Client: What is the target, and where is its site?

Consultant: It is an HD domain-containing protein from Campylobacterota, possibly just one domain of it. The site spans helices and loop residues.

Client: The target sequence is: MKQFKYKNLITKIRTEFKIDYYGDHGINHWQRVYENTQNLASYYNIESEVFELFALLHDSKRENENIDKYHGKRAAIFIQELLDNNEISLNSEDAQRLIYACANHTHSDTKDPLFSDIIVQICFDSDRLDIGRVGCDIDIKYLATSYAKSLKSI

The starting nanobody is: DVQLVESGGGLVQAGGSLRLSCAASGFTFSSGQMYWGRQAPGKGREWVSDIRANGITTYYASSVKGRFTISRDNAKNTLYLQMNNLKPEDTALYYCVKWYYTVEGLLLDVWGQGTQVTVSS

A model of the two together, with the target as the first chain:
Amino acid sequence: MKQFKYKNLITKIRTEFKIDYYGDHGINHWQRVYENTQNLASYYNIESEVFELFALLHDSKRENENIDKYHGKRAAIFIQELLDNNEISLNSEDAQRLIYACANHTHSDTKDPLFSDIIVQICFDSDRLDIGRVGCDIDIKYLATSYAKSLKSI
Amino acid sequence: DVQLVESGGGLVQAGGSLRLSCAASGFTFSSGQMYWGRQAPGKGREWVSDIRANGITTYYASSVKGRFTISRDNAKNTLYLQMNNLKPEDTALYYCVKWYYTVEGLLLDVWGQGTQVTVSS
Repeated sequence: MKQFKYKNLITKIRTEFKIDYYGDHGINHWQRVYENTQNLASYYNIESEVFELFALLHDSKRENENIDKYHGKRAAIFIQELLDNNEISLNSEDAQRLIYACANHTHSDTKDPLFSDIIVQICFDSDRLDIGRVGCDIDIKYLATSYAKSLKSI
Repeated sequence: DVQLVESGGGLVQAGGSLRLSCAASGFTFSSGQMYWGRQAPGKGREWVSDIRANGITTYYASSVKGRFTISRDNAKNTLYLQMNNLKPEDTALYYCVKWYYTVEGLLLDVWGQGTQVTVSS
């Protein structure tokens, strides 16, 4: 099990977190998403700082455990603030990947070239693969990477 | 309007050097992150180098690290790319980029028209 390295960021997220830190969208979910990113990334032989930050941040601005239409956009705004304040540091390509992945992790914008970025797709699938936490099965058509689809195929 | 105008490209022999400039207007240049990208013939756009507003924190693609140096002069609203030990694979249209995440939920970038760099062997 991989440990999060961004300890100060975790403290900041927890301080501002509006729902149950140990609930369906809290720390245990972030840990499982991070593990999923590492499993998928290992298959594609990819390393990226985007994966841990996505896991910590994608649901960080949720206001409830149910439908929360804009929580991805709120997470993206928060990421821009963290970048501006030097609380996280990424090159422009990875910053755009992280912002896009968090903003759009619940729906797709197929017009943006970032939709097809492999790091972004791993982030999406890592979150979607954790759907079983709420008693649901994943529909393979909502997975982006071929490897994630193969894990759910018969 | 945000405007980005690149200059300093040209034809150079392998091993040579060029210095690119990007003149910026229409936004607060001293804030934010900007980068150089390039597009080689028949290929997609490639990120090359980033610099933070502080002018100190920089990032480089592995293919150019140690050969290229990014810098900025906030008083002149200008971004630079010093390119040394140029190789034929550096042949590309080079452009500077400013990007935004908008309150409408869009990632937008503004690209200059670019300056051509051609490296002959």

How should I read the trials?

Consultant: Every structure is a computed model, and every binding effect is predicted from those models, not measured. Each trial mutates the incumbent, the best binder so far. Numbering is sequential along each chain, with no antibody scheme.

Client: In the binder's CDR3, Tyr101 rests against target Ala76, Ile77, Ile99 and Ala103. Would Tyr101Phe tighten or loosen the grip?

Consultant: Neither, by prediction, so the incumbent stays. Phenylalanine keeps most contacts, trading target Ile77 for Gln80, which its backbone also hydrogen-bonds. The hydroxyl seems dispensable on this nonpolar patch.

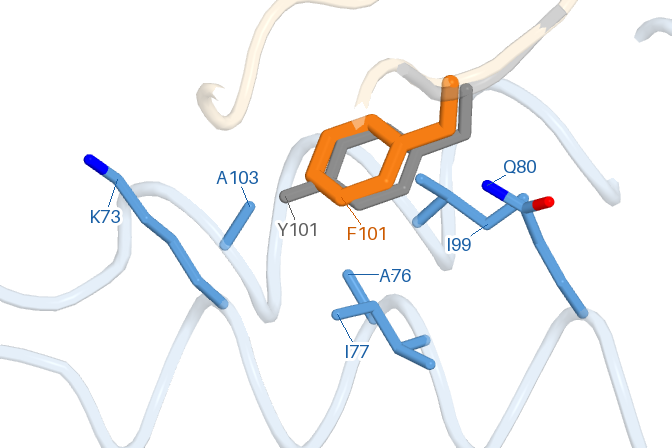
Tyr101Phe, with the old side chain gray, the new one orange, and target residues including Ala76, Gln80 and Ile99 blue. In every panel, a dashed line is a polar contact in that particular model; the discussion ignores those that don't recur across predictions.

Client: How does Tyr101Trp, on that same patch, affect binding strength?

Consultant: Predicted strength decreases. The variant has no reliable placement, so contacts cannot explain it, though the larger ring may fit less well.

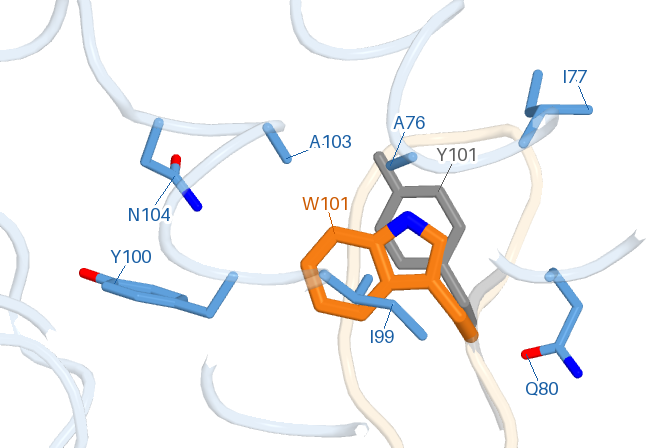
Tyr101Trp beside target Ala76, Ile77, Ile99 and Ala103.

Client: Asp50 in CDR2 touches target Asn91 and hydrogen-bonds to both backbone and side chain of target Ser92. Would Asp50Tyr bind more weakly or more strongly?

Consultant: Far more weakly, the prediction says, with no dependable pose. A bulky ring probably cannot reproduce the small carboxylate's bonds.

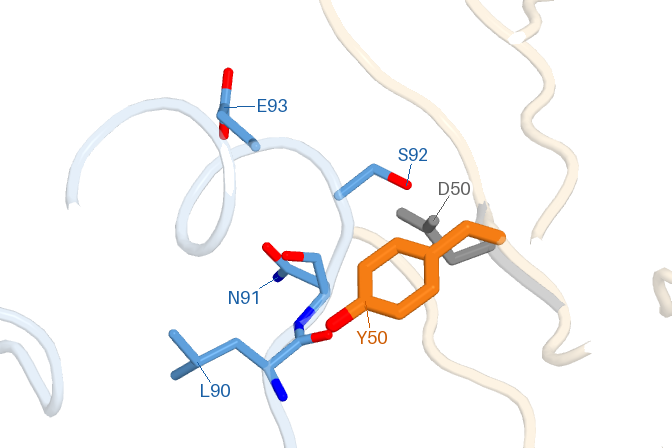
Asp50Tyr laid onto the incumbent's pose, near target Asn91 and Ser92.

Client: Tyr35 in CDR1 leans on target Ser92. Suppose Tyr35Val were present. Would this be a poorer binder?

Consultant: Yes, a much poorer one is predicted, and its position is uncertain. Valine may be too short to reach the serine.

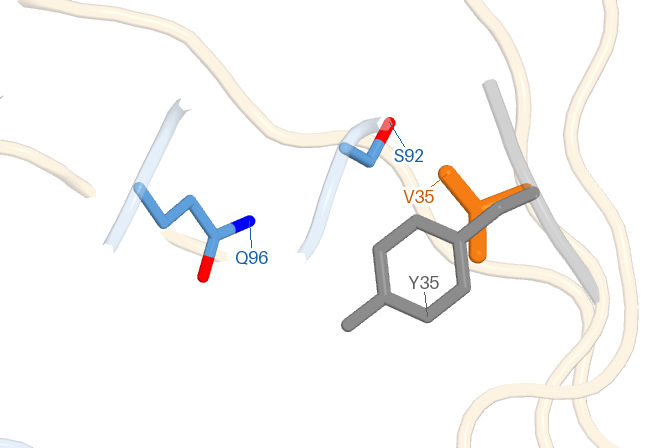
Tyr35Val superimposed on the incumbent's pose, with target Ser92 and Gln96.

Client: Binder Asp50 holds target Ser92, while Glu104 in CDR3 only grazes target Lys73. Would Asp50His + Glu104Gln tighten or loosen the grip?

Consultant: Loosen it greatly, by prediction, leaving no trustworthy pose. Losing the aspartate's bonds is the likelier cause, but this trial cannot separate the mutations.

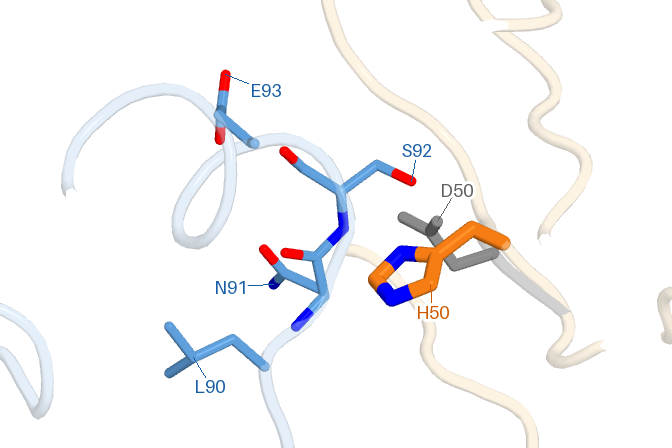
Asp50His overlaid on the incumbent's pose, near target Asn91, Ser92 and Glu93.

Client: Arg52 in CDR2 hydrogen-bonds to target Asn86 and the backbone of target Leu83. What is the impact of Arg52Asn?

Consultant: Predicted binding strength increases greatly, and this becomes the incumbent. Asn52 keeps only the bond to target Asn86, but binder Asn54 now also meets that residue, through packing and a backbone hydrogen bond. Framework Trp47 loses contact with target Asn91 and Glu93. The shorter side chain probably lets CDR2 settle closer to the target loop.

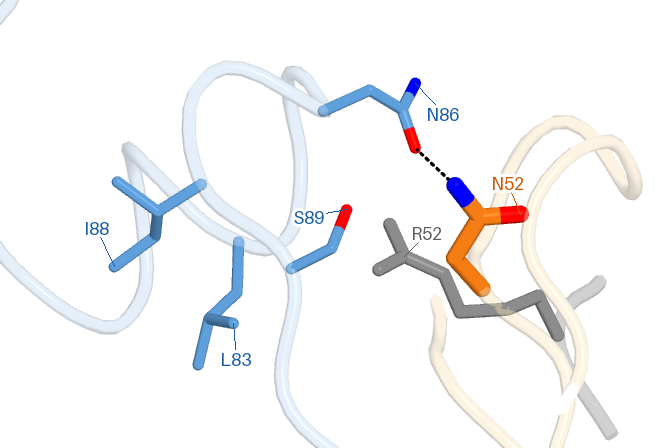
Arg52Asn with target Leu83, Asn86, Ile88 and Ser89.

Client: In this incumbent, Tyr101 covers its nonpolar patch and bonds through its backbone to target Gln80. Would Tyr101Trp be weaker or stronger here?

Consultant: Weaker, the models suggest. Tryptophan retains target Ala76, Ile99 and Ala103 but loses Ile77 and the Gln80 bond, and binder Asn54 lets go of target Asn86. The extra bulk may shift the whole binder.

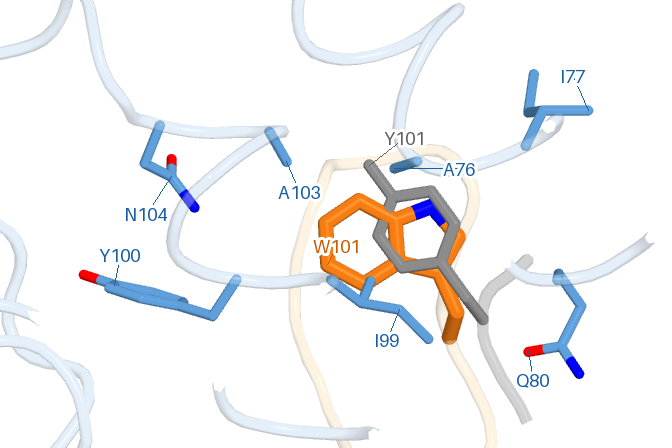
Tyr101Trp among target Ala76, Ile77, Gln80, Ile99 and Ala103.

Client: Ser31 in CDR1 just brushes target Asp84, and binder Asp50 still bonds to target Ser92. Would Ser31Tyr + Asp50Leu make a poorer binder?

Consultant: Yes, far poorer in prediction, with no settled placement. Leucine's side chain cannot hydrogen-bond, a plausible cause, although the new tyrosine may contribute.

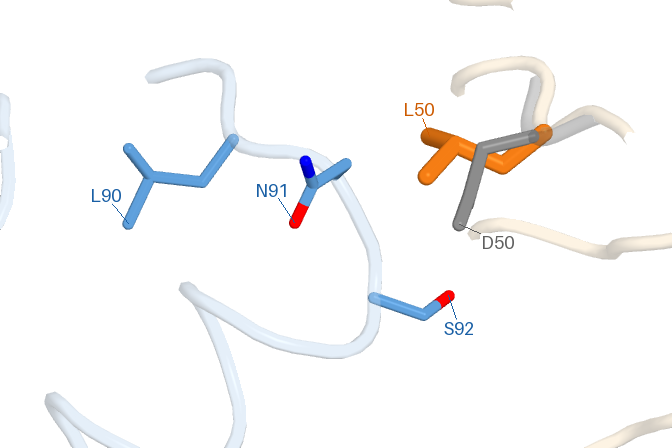
Asp50Leu placed on the incumbent's pose, beside target Leu90, Asn91 and Ser92.

Client: Gln33 in CDR1 bonds to the backbone of target Leu90, and binder Tyr101 lies across the helical patch. Would Gln33Met + Tyr101Ile tighten or loosen the grip?

Consultant: The predicted grip loosens sharply, and no clear pose emerges. A polar amide and a flat ring disappear together, so either loss could matter.

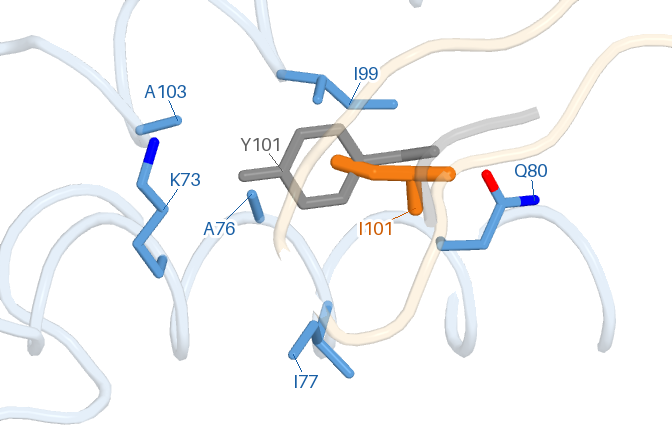
Tyr101Ile with target Ala76, Ile77, Ile99 and Ala103.

Client: Trp99 in CDR3 hydrogen-bonds to target Ser92 and sits against target Ser92, Ala95, Gln96 and Ile99. What does Trp99Phe do to binding strength?

Consultant: Computed strength falls steeply, without a reliable structure. Phenylalanine lacks both the indole's hydrogen-bond donor and its breadth, and this spot may need both.

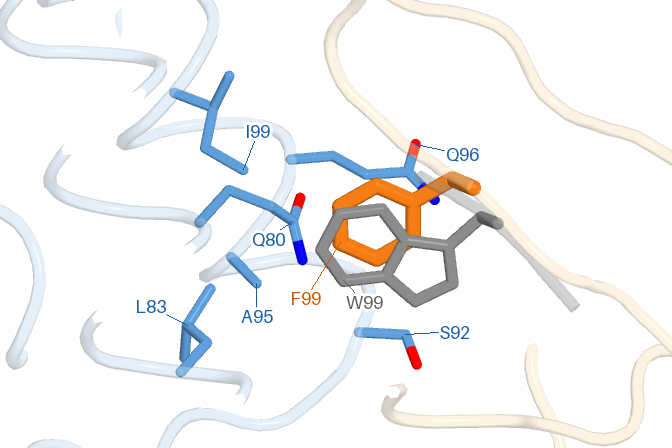
Trp99Phe near target Ser92, Ala95, Gln96 and Ile99.

Client: Would Gln33His, replacing the glutamine that bonds to target Leu90, bind more weakly or more strongly?

Consultant: More weakly, as modelled. Histidine keeps that bond, touches target Asn91 and bonds to target Ser92, yet binder Asn54 loses target Asn86. The local gains may come at the expense of CDR2's fit.

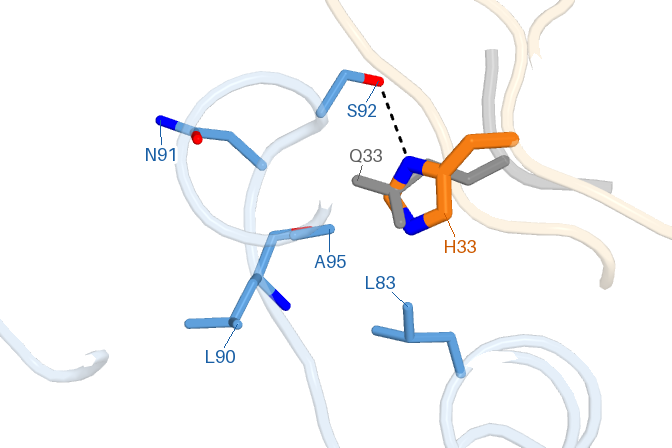
Gln33His beside target Leu90, Asn91 and Ser92.

Client: Suppose Asp50Tyr replaced the aspartate on target Asn91 and Ser92, now with binder Asn52 present. Would the binder be poorer?

Consultant: Yes, it is expected to be far poorer, again with no credible pose. The nearby asparagine apparently does nothing to accommodate the ring.

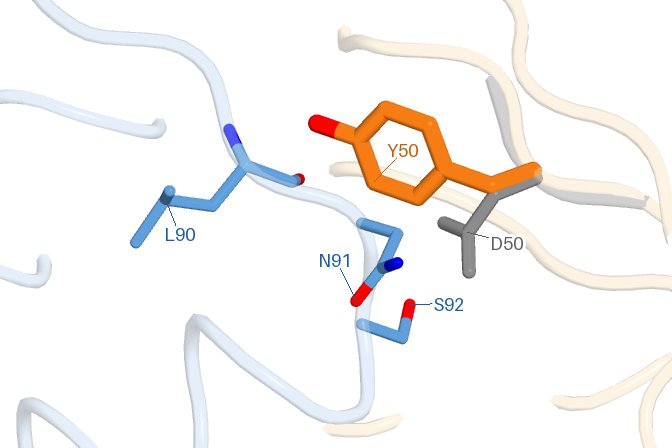
Asp50Tyr laid over the incumbent's pose, with target Leu90, Asn91 and Ser92.

Client: Binder Tyr101 contacts the target's alanines and isoleucines. Would Tyr101Asn tighten or loosen the grip?

Consultant: Loosen it severely, the prediction says, with the placement unresolved. A small polar amide is probably a poor cover for that greasy surface.

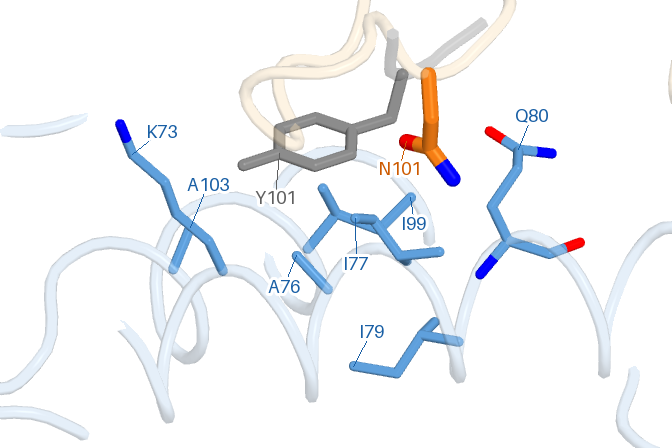
Tyr101Asn superimposed on the incumbent's pose, near target Ala76, Ile77 and Ile99.

Client: Binder Tyr35 rests on target Ser92, and Ala53 in CDR2 scarcely reaches target Asp84 and Asn86. What is the impact of Tyr35Ser + Ala53Arg?

Consultant: Predicted binding strength decreases greatly, and the pose is uncertain. Losing the tyrosine could suffice, judging by Tyr35Val, so the arginine's own effect is unknown.

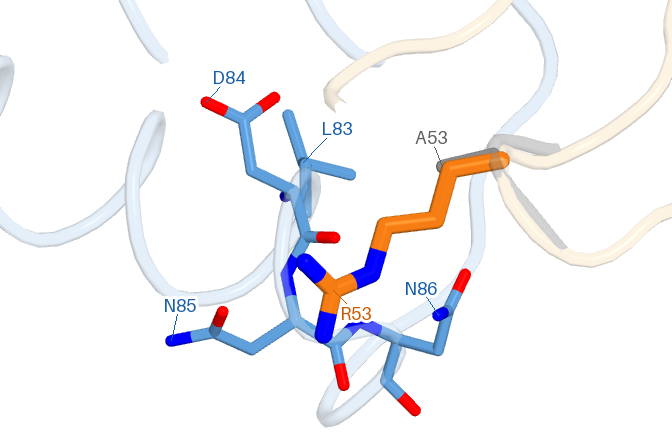
Ala53Arg overlaid on the incumbent's pose, beside target Asp84, Asn85 and Asn86.

Client: Binder Asn54 touches target Asn86 and makes a backbone bond to it, while the binder's Tyr100, in CDR3, skims target Gln80. Would Asn54Arg + Tyr100Trp be weaker or stronger?

Consultant: Stronger, by prediction, and both mutations join the incumbent. Arg54 only grazes target Asp84 and Asn85, as Trp100 does target Gln80. Binder Gly32 gains a backbone bond to target Asp84, while binder Leu107 loses target Ile99. Arginine's charge may suit the nearby aspartate, but neither mutation can be credited alone.

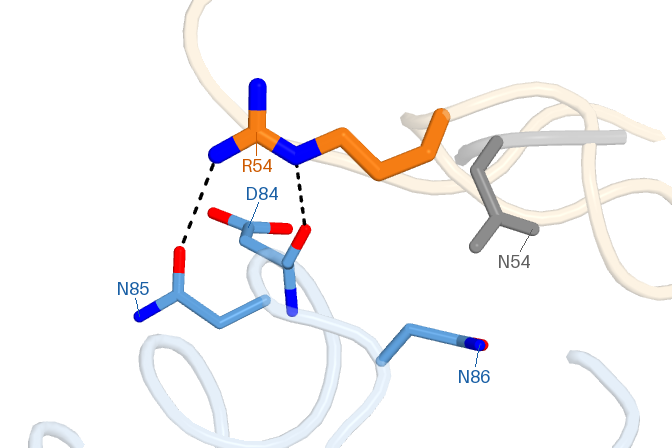
Asn54Arg with target Asp84, Asn85 and Asn86.

Client: Binder Trp99 still bonds to target Ser92 and lies along its helix. Would Trp99Phe make this incumbent poorer?

Consultant: Yes, far poorer, as computed. Phenylalanine touches target Ser92, Ala95 and Gln96, but loses the hydrogen bond and target Ile99. Binder Gly32 also loses its bond. New contacts from binder Gln33 to target Ser92, and binder Trp47 to target Asn91 and Glu93, apparently cannot replace the indole.

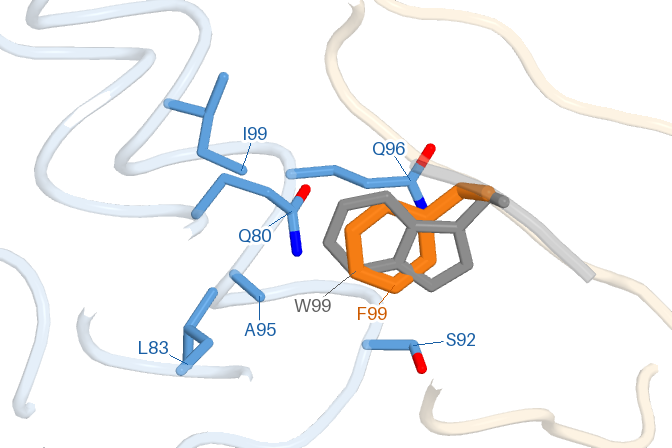
Trp99Phe among target Ser92, Ala95, Gln96 and Ile99.

Client: Leu106 in CDR3 has no lasting contact with the target. How does Leu106Gly affect binding strength?

Consultant: Predicted strength increases, and the mutation is carried forward. Glycine makes no consistent contact either, but binder Val103 now meets target Lys73 and Ile77, and binder Leu107 regains target Ile99. Glycine's flexibility may let the loop lie closer to the helices.

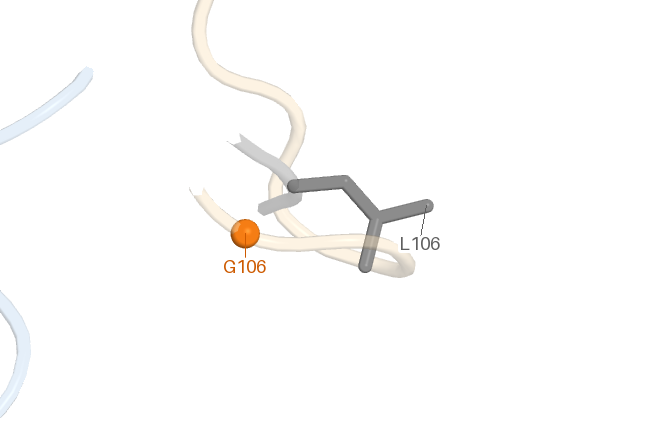
Leu106Gly, with no target residue near enough to draw.

Client: Binder Asp50 retains its contact with target Asn91 and its bonds to target Ser92. Would Asp50Asn tighten or loosen the grip?

Consultant: Loosen it greatly, according to the models. Asparagine keeps the packing and the bond to the serine's backbone, but not the one to its side chain. Binder Gln33 loses its bond to target Leu90, and binder Trp99 stops packing against target Ser92. The carboxylate itself seems to matter, beyond its size.

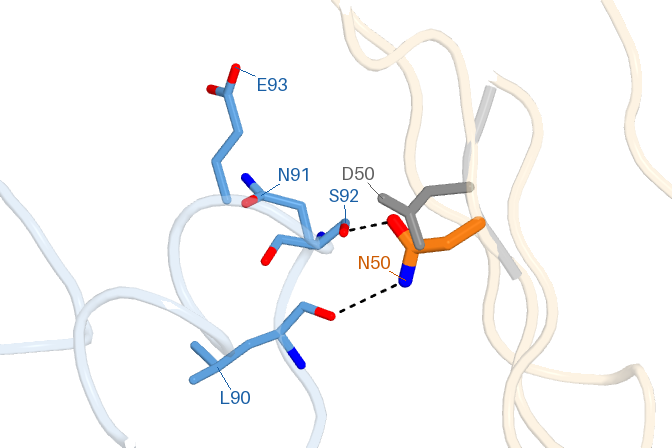
Asp50Asn beside target Leu90, Asn91, Ser92 and Glu93.

Client: Which design ranks best overall?

Consultant: The one carrying Arg52Asn + Asn54Arg + Tyr100Trp + Leu106Gly. It is predicted to bind far better than the start, with a confidently modelled interface. Its sequence is: DVQLVESGGGLVQAGGSLRLSCAASGFTFSSGQMYWGRQAPGKGREWVSDINARGITTYYASSVKGRFTISRDNAKNTLYLQMNNLKPEDTALYYCVKWWYTVEGGLLDVWGQGTQVTVSS

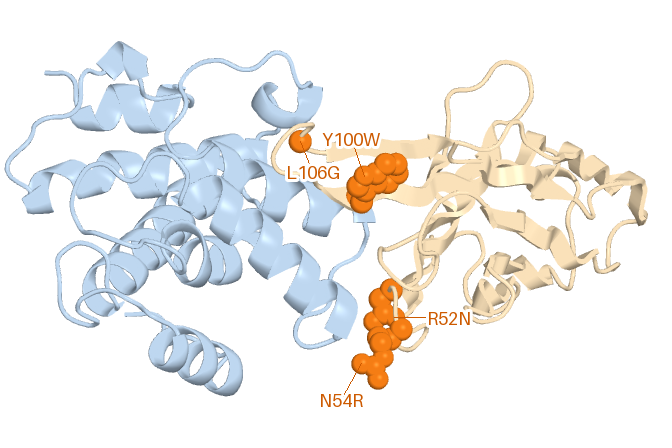
The final complex, with the target pale blue, the binder pale orange, and side chains that differ from the start as orange spheres.

Client: What does this target want from a binder?

Consultant: The predictions favor precise hydrogen bonding around target Ser92, from a carboxylate at binder position 50 and tryptophan at 99, with Tyr35 packed alongside. On the adjoining target loop, they prefer the binder's glutamine over histidine at 33 for the target's Leu90 backbone, and asparagine over arginine at 52 for target Asn86. Binder Thr57 and Tyr59 also bond to that loop, though no trial varies them.

For the nonpolar helical patch, they favor tyrosine or phenylalanine at binder position 101, supported by Val103 and Leu107, with glycine at 106. Binder Arg54 and Trp100 are favored as a pair.

They argue against replacing binder Asp50, even with asparagine, against shrinking Tyr35 or Trp99, and against either an oversized ring or a small polar side chain at 101.